# Reshaping a nanobody against a GIY-YIG domain-containing protein

The target is a GIY-YIG domain-containing protein, or possibly one domain of it: MFIVYAIYNQKHGKMYIGQTSNLEERLRLHQEHVFQGYTSQFDGEWILIYSERALTRRSAIEREKQLKSYRGREFVKTHIPR

The starting binder is a nanobody (VHH): EVQLLESGGGLVQPGGSLRLSCAASGFLFRRYFMSWVRQAPGKGPEWVSGITNVQGEEYYADSVKGRFTISRDNSKNTLYLQMNSLRAEDTAVYYCARVTITPGGLRLDYRGQGTLVTVSS

Folding the sequences together gives this model.
Amino acid sequence: MFIVYAIYNQKHGKMYIGQTSNLEERLRLHQEHVFQGYTSQFDGEWILIYSERALTRRSAIEREKQLKSYRGREFVKTHIPR
Amino acid sequence: EVQLLESGGGLVQPGGSLRLSCAASGFLFRRYFMSWVRQAPGKGPEWVSGITNVQGEEYYADSVKGRFTISRDNSKNTLYLQMNSLRAEDTAVYYCARVTITPGGLRLDYRGQGTLVTVSS
């Protein structure tokens, strides 16, 4: 299962759209950072503004491409908090 | 300042149950995926479970599937872990962790001080 997402950096006014596969393994691989006191807070004023589930890799890739289009980015911008 | 406070740990017999809670503050809880991580004495950390902010999809390590249930209540800014059928190998300090997504990838960026679960006869 896949998550298609948009994140927003309020400090820099930047938006990124991506997808993640194998979320379970990714969480497992990155756990050690939290025990080392690592934080991305300063460059990572990134907040999750939009996400949706995709059942297959193909649909996640297709949806990511849609959200990266002009109309897709306009849609995602409506989710920026204010 | 991000704060995560775990509670609900204790001593329990094998086969018993415990429910852990994690009170979150200092961030928009509903906008983050959340996770439970544990560390047994003398071992490295082990990811236990995760939950998305989208539809609340639940993920589990193979070692806890069918026995543990992760949940969240966004109105109370609280994450939960229901632990059933506990075994001695579940003995560990359990930490609530926030998951953040950056252009560089997915990370667990904050954790609490943990709550000790001891499973012993």

The site spans a helical stretch of the target, including L23, L27, V34 and F35, and strands carrying Y5, I7, W46 and L48. The nanobody meets it with its three loops, CDR1 to CDR3, and part of its framework.

All structures and binding effects here are computed, and none is measured. Numbering runs sequentially along each chain and follows no antibody scheme. Target residues are always marked as such, and all others belong to the binder. Each variant is built on, and compared with, the best design so far.

## 1. What does L106F+D109P do?

Predicted binding is about unchanged. In CDR3, L106 rests against target L23 and makes a backbone hydrogen bond to target H30, whereas F106 lies against target Y5, L23 and L27. Position 109 stays peripheral, and framework P45 loses its backbone hydrogen bond to target Q31. Added packing may offset the lost bonds. The starting design stays.

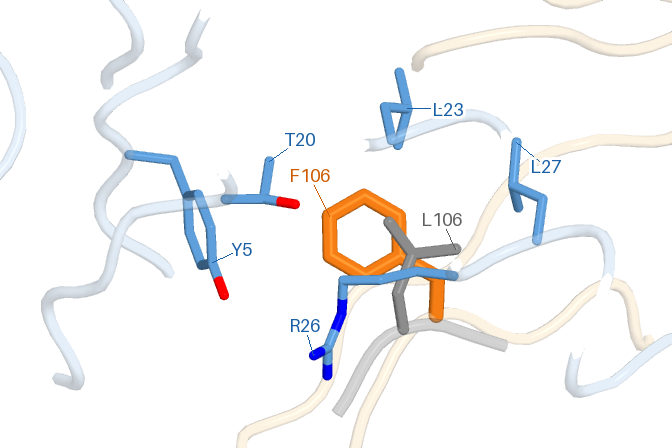
L106F, with the old side chain in gray, the new one in orange, and target Y5, T20, L23, R26 and L27 in blue. Dashes in these pictures mark polar contacts in a single prediction; the text counts only contacts that most of the models share.

## 2. How does E57D+P103M fare?

Predicted affinity is lower, and neither replacement is kept. E57 in CDR2 forms a salt bridge with target R53, while P103 in CDR3 nestles against target I7, Y16 and W46. Aspartate has less reach and methionine lacks proline's rigid ring. Either could matter, but the variant has no reliable modelled placement to inspect.

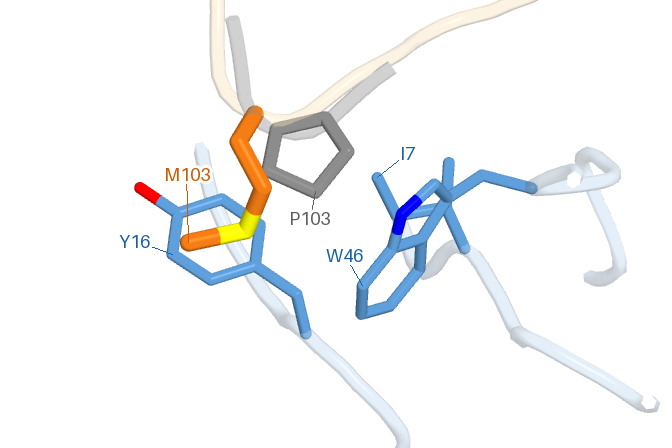
P103M beside target I7, Y16 and W46.

## 3. What follows from Y32F+L108F?

The predicted effect is roughly neutral. Position 32 in CDR1 only grazes the target with either ring. In CDR3, F108 keeps leucine's contact with target L27 but trades target Q31 and V34 for target H30. The larger side chain seems to rearrange the packing without improving it, so the starting design stands.

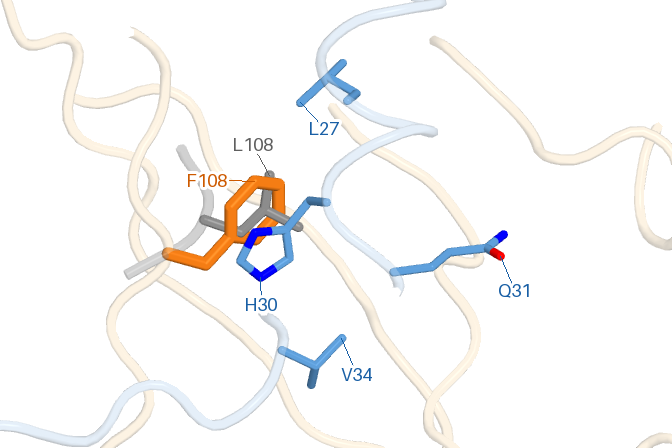
L108F among target L27, H30, Q31 and V34.

## 4. What is the effect of R31G+G104S?

Predicted binding is improved. R31 in CDR1 hydrogen-bonds to the backbone of target L48, and G31 makes that link through its own backbone, which suggests that a long side chain is unnecessary here. Position 104 in CDR3 has no consistent contact before or after, though serine might influence the loop's shape. The credit cannot be divided, and both replacements enter the best design so far.

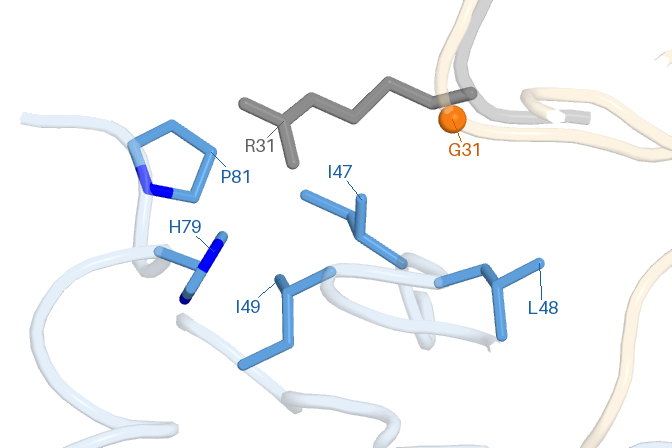
R31G near target I47, L48, I49, H79 and P81.

## 5. What happens with G31V+R98K?

Predicted affinity is much lower, and the pair is dropped. Beforehand, G31 bonds to the backbone of target L48 and R98 in CDR3 forms a salt bridge with target E45. The variant's contacts are too uncertain to describe. Branched valine may hinder the backbone's approach, or lysine may keep arginine's charge yet miss its bonding geometry.

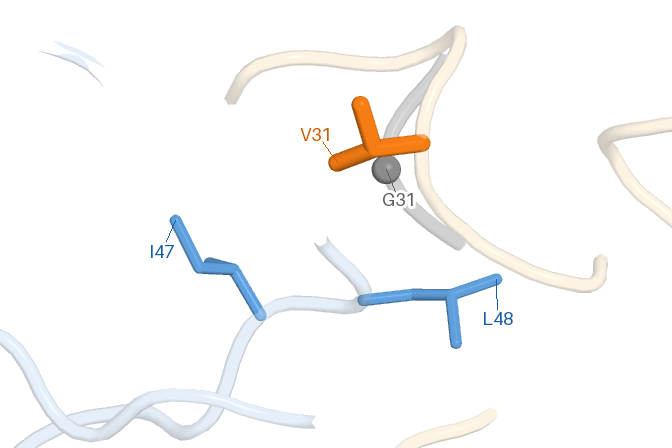
G31V next to target I47 and L48.

## 6. What does N53T+V54T change?

Predicted binding stays about level. In CDR2, T53 leans on target L48 just as asparagine does, while T54 gives up valine's faint touch on target S51. Small polar side chains appear tolerated here, but neither replacement is carried forward.

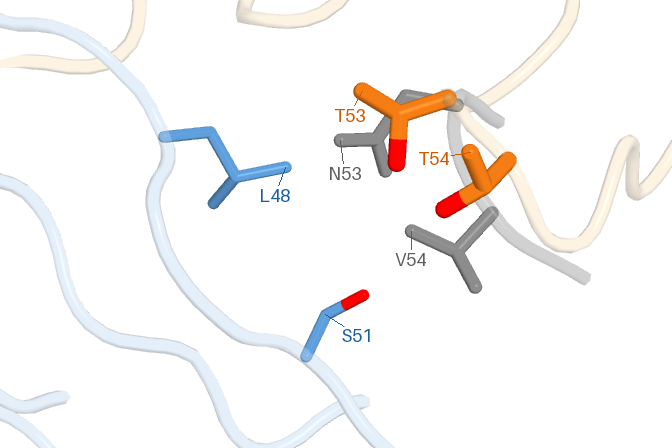
N53T+V54T with target L48 and S51.

## 7. How does Y59D+R107S compare?

The predicted effect is negative, so the variant is set aside. Y59 in CDR2 covers target M1, L23 and E24, and R107 in CDR3 lies along target Y38. No dependable pose emerges afterwards. Both new side chains offer less packing surface, and aspartate may also be repelled by target E24.

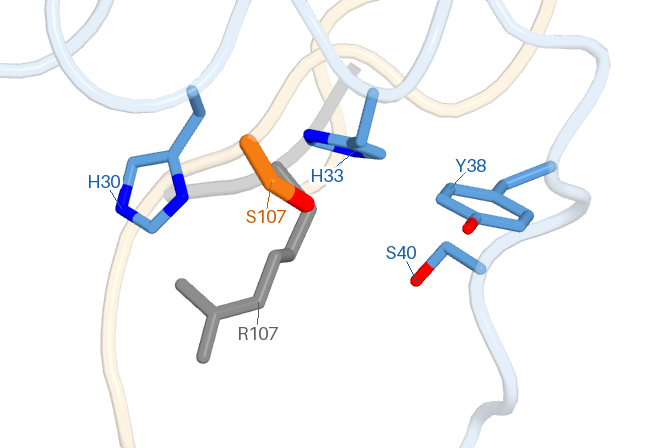
R107S near target H30, H33, Y38 and S40.

## 8. What comes of I101V+P103M?

Predicted binding is sharply reduced, and neither replacement stays. In CDR3, I101 meets target Y5 and I7, and P103 meets target I7, Y16 and W46. Shortening one residue while making the other flexible may spoil the fit to this hydrophobic patch, although the variant cannot be placed well enough to tell.

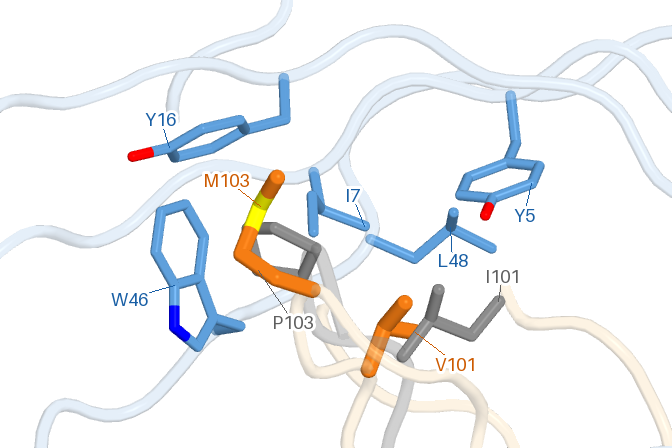
I101V+P103M with target Y5, I7, Y16, W46 and L48.

## 9. What does Y32M+I101V do?

The predicted effect is strongly negative. In the best design so far, Y32 hydrogen-bonds to target E45 and I101 sits against target Y5 and I7. Methionine has no hydroxyl to donate that bond, and valine reaches less far than isoleucine. With the new pose unresolved, either remains a possible cause. Both are discarded.

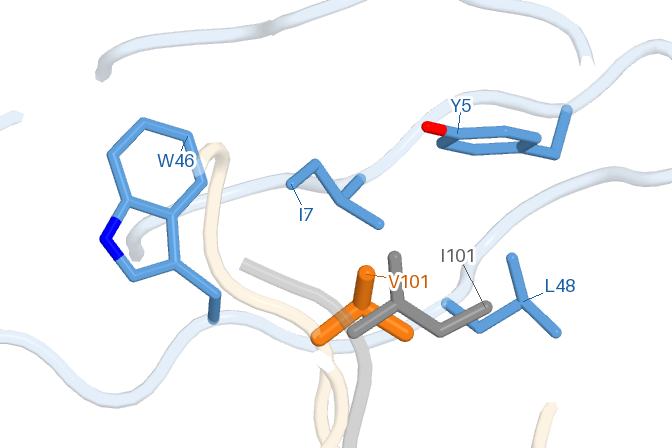
I101V beside target Y5, I7, W46 and L48.

## 10. How does G31I+P103I fare?

Predicted affinity is far lower, and the pair is not kept. G31 lies backbone to backbone with target L48, and P103 fits against target I7, Y16 and W46. The variant yields no trustworthy arrangement. Glycine permits unusual backbone angles and proline restricts them, so isoleucine could distort either loop.

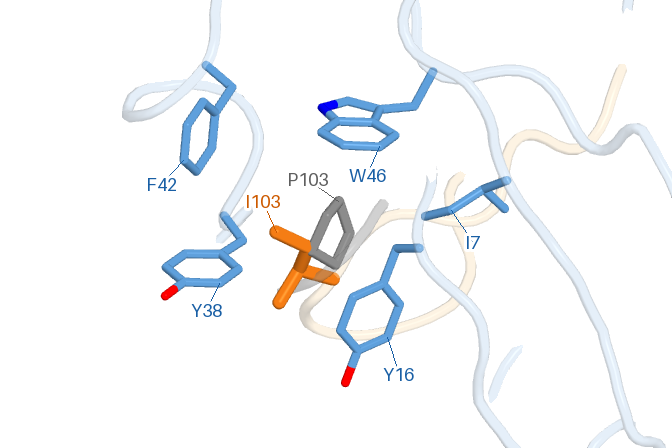
P103I among target I7, Y16, Y38, F42 and W46.

## 11. What is the effect of R107K+Y110E?

Predicted binding is reduced, leaving the best design so far in place. In CDR3, R107 rests on target Y38 and Y110 just brushes target V34. Where the new residues sit is unclear. Lysine lacks the flat guanidinium group that suits an aromatic neighbor, and glutamate may be unwelcome near a nonpolar surface.

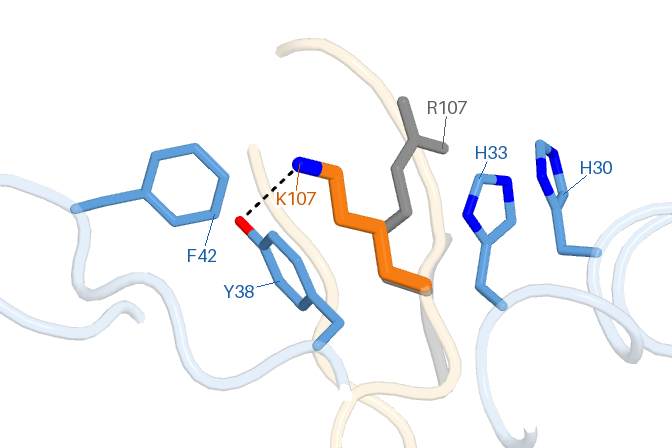
R107K with target H30, H33, Y38 and F42.

## 12. What happens with T102E+P103Y?

There is a large negative effect on predicted binding. T102 and P103 in CDR3 both press against target W46, with the proline also reaching target I7 and Y16. An added charge and a bulky ring may fit this patch poorly, though there is no reliable pose to confirm it. Neither replacement is retained.

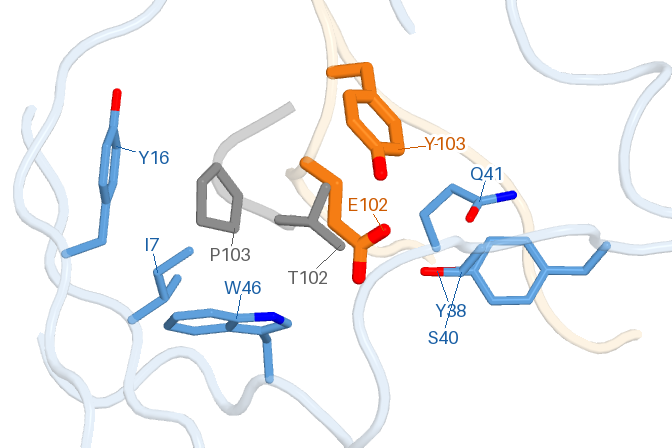
T102E+P103Y laid onto the earlier design's pose, with target I7, Y16, Y38, S40, Q41 and W46.

## 13. What follows from E57I+I101F?

Predicted affinity is higher. I57 still lies against target M1 and R53, although the salt bridge is gone. F101 keeps contact with target Y5 and shifts from target I7 to target L48. Elsewhere, F33 gains target I3 and S51 and Y59 gains target L27, while G31 loses its hydrogen bond and N53 its packing with target L48.

Better nonpolar packing plausibly outweighs the lost polar links, but neither replacement is tested alone. This variant becomes the best design so far.

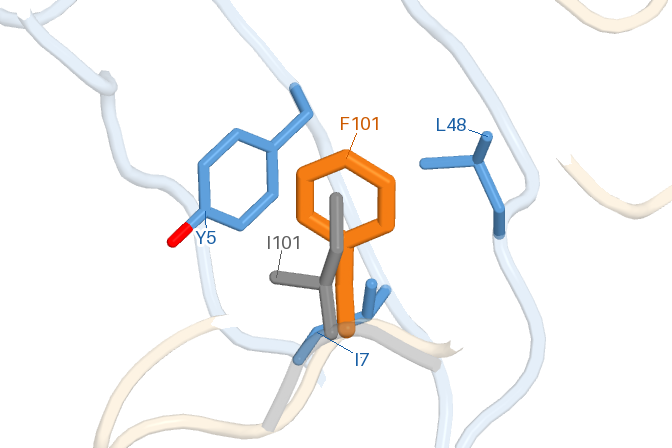
I101F beside target Y5, I7 and L48.

## 14. How does G31L+E58W compare?

The predicted effect is negative. G31 at this stage only skims target L48, and leucine does no more than skim target I47, L48 and P81. In CDR2, W58 loses glutamate's slight contact with target M1, and its neighbor Y59 lets go of target L27. The added hydrophobic bulk seems to find little to cover, and the pair is dropped.

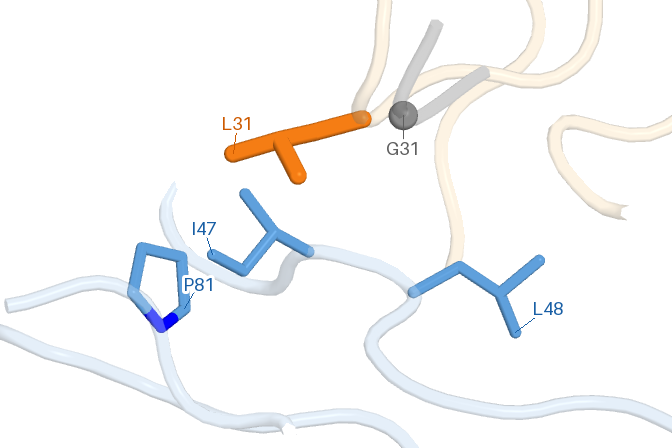
G31L near target I47, L48 and P81.

## 15. What does G105D+L106I change?

Predicted binding is greatly improved. In CDR3, L106 lies against target R26 and L27, whereas I106 meets target Y5, T20 and R26. G105 has no regular partner, and D105 only brushes target R26. In CDR1, G31 regains its backbone bond to target L48 and Y32 settles against target E45 and I47, while I57 in CDR2 loses target M1.

Isoleucine's branching may seat the loop better, and aspartate may add a loose attraction to the arginine. The gain belongs to the pair, and both join the best design so far.

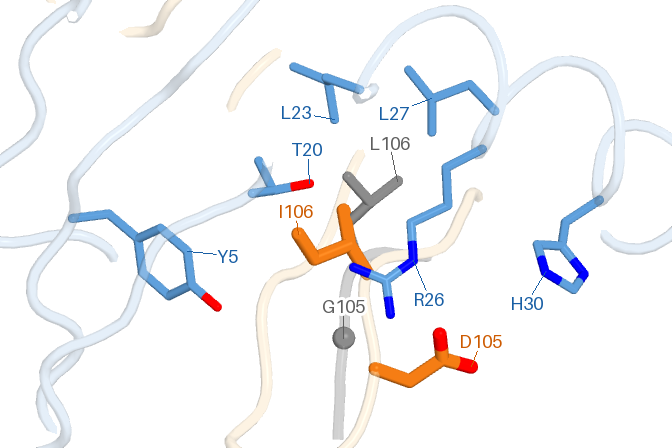
G105D+L106I with target Y5, T20, L23, R26, L27 and H30.

## 16. What comes of Y59W+V99W?

Predicted affinity is much lower. Y59 spans target M1, L23, E24 and L27, but W59 retains only target M1 and L23. In CDR3, W99 adds target L23 to valine's contact with target L27, while framework W47 loses target R28. The new tryptophans may crowd the same helix face. Neither is kept.

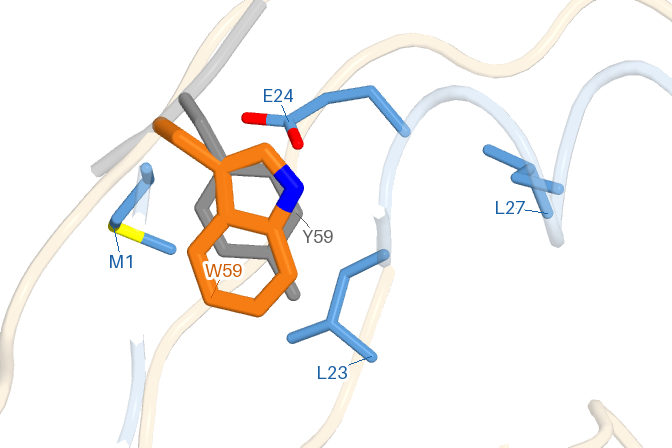
Y59W beside target M1, L23, E24 and L27.

## 17. What does Y32F+T52N do?

Predicted binding is strongly reduced. F32 still rests on target E45 and I47 but lacks the hydroxyl that bonds to the glutamate. In CDR2, N52 exchanges threonine's glancing contacts with target M1 and I3 for a hydrogen bond to target S51. Meanwhile, F33 loses its packing against target I3, L48 and S51. The losses at positions 32 and 33 probably outweigh the new bonding, and the variant is set aside.

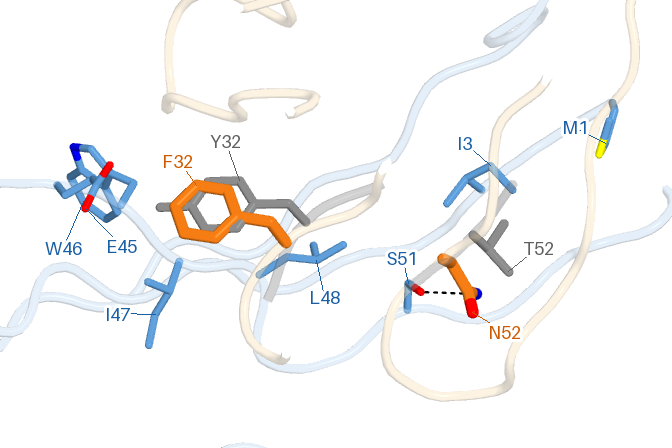
Y32F+T52N with target M1, I3, E45, I47, L48 and S51.

## 18. How does L28T+G31R fare?

Predicted affinity is lower. In CDR1, T28 loses leucine's light touch on target I47 and P81. R31 reaches target P81 but gives up glycine's backbone bond to target L48, and Y32 no longer packs against target E45 and I47. Arginine may displace the loop, though the threonine could contribute too. Neither is carried forward.

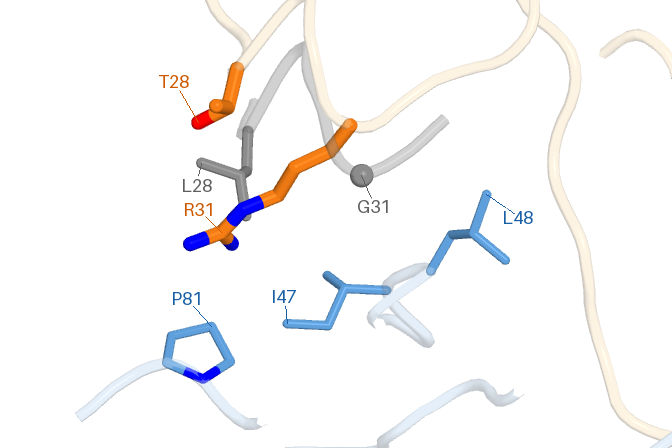
L28T+G31R near target I47, L48 and P81.

## The resulting design

The best design overall is variant 15, which carries R31G+E57I+I101F+G104S+G105D+L106I. Its predicted affinity is much higher than that of the starting design, and its interface is modelled with confidence.

Its sequence is: EVQLLESGGGLVQPGGSLRLSCAASGFLFRGYFMSWVRQAPGKGPEWVSGITNVQGIEYYADSVKGRFTISRDNSKNTLYLQMNSLRAEDTAVYYCARVTFTPSDIRLDYRGQGTLVTVSS

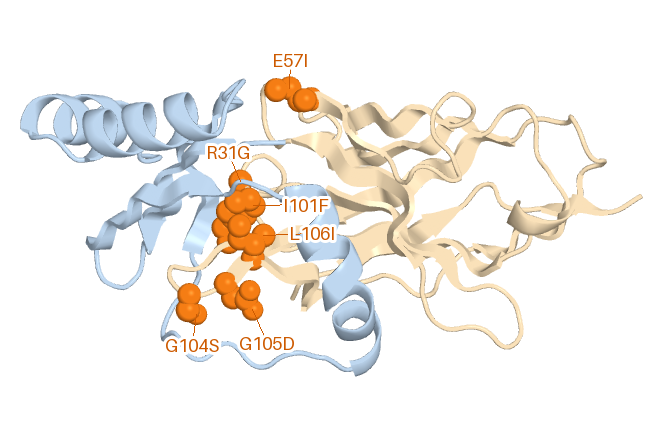
The whole final complex, with the target in pale blue, the binder in pale orange and the side chains that differ from the start as orange spheres.

## What this target wants from a binder

The predictions favor a closely fitted, largely nonpolar CDR3 surface: aromatic F101 against target Y5 and L48, compact T102 and rigid P103 against target F42 and W46, and branched I106 against target Y5, T20 and R26. Polar residues complete the loop, with S104 hydrogen-bonding to target Q41 in the final complex, D105 near target R26 and R107 along target Y38.

In the other loops, they favor glycine at 31 for a close backbone approach to target L48, and tyrosine at 32, whose hydroxyl joins R98 in engaging target E45. Aromatic F33 and Y59 cover target L23 and its surroundings, while position 57 can be nonpolar. Along the helical stretch, V99, L108 and the framework residues P45, W47, Y95 and R111 supply further packing, though the framework is never varied.

The predictions disfavor variants that enlarge G31, replace P103, shrink position 101 to valine, shorten R107, or put aspartate or tryptophan at 59. The same goes for removing the Y32 hydroxyl once it bonds to target E45. Because every variant changes two residues, these preferences are inferences, but together they point toward side chains that fit while preserving their neighbors' contacts, and away from bulk for its own sake.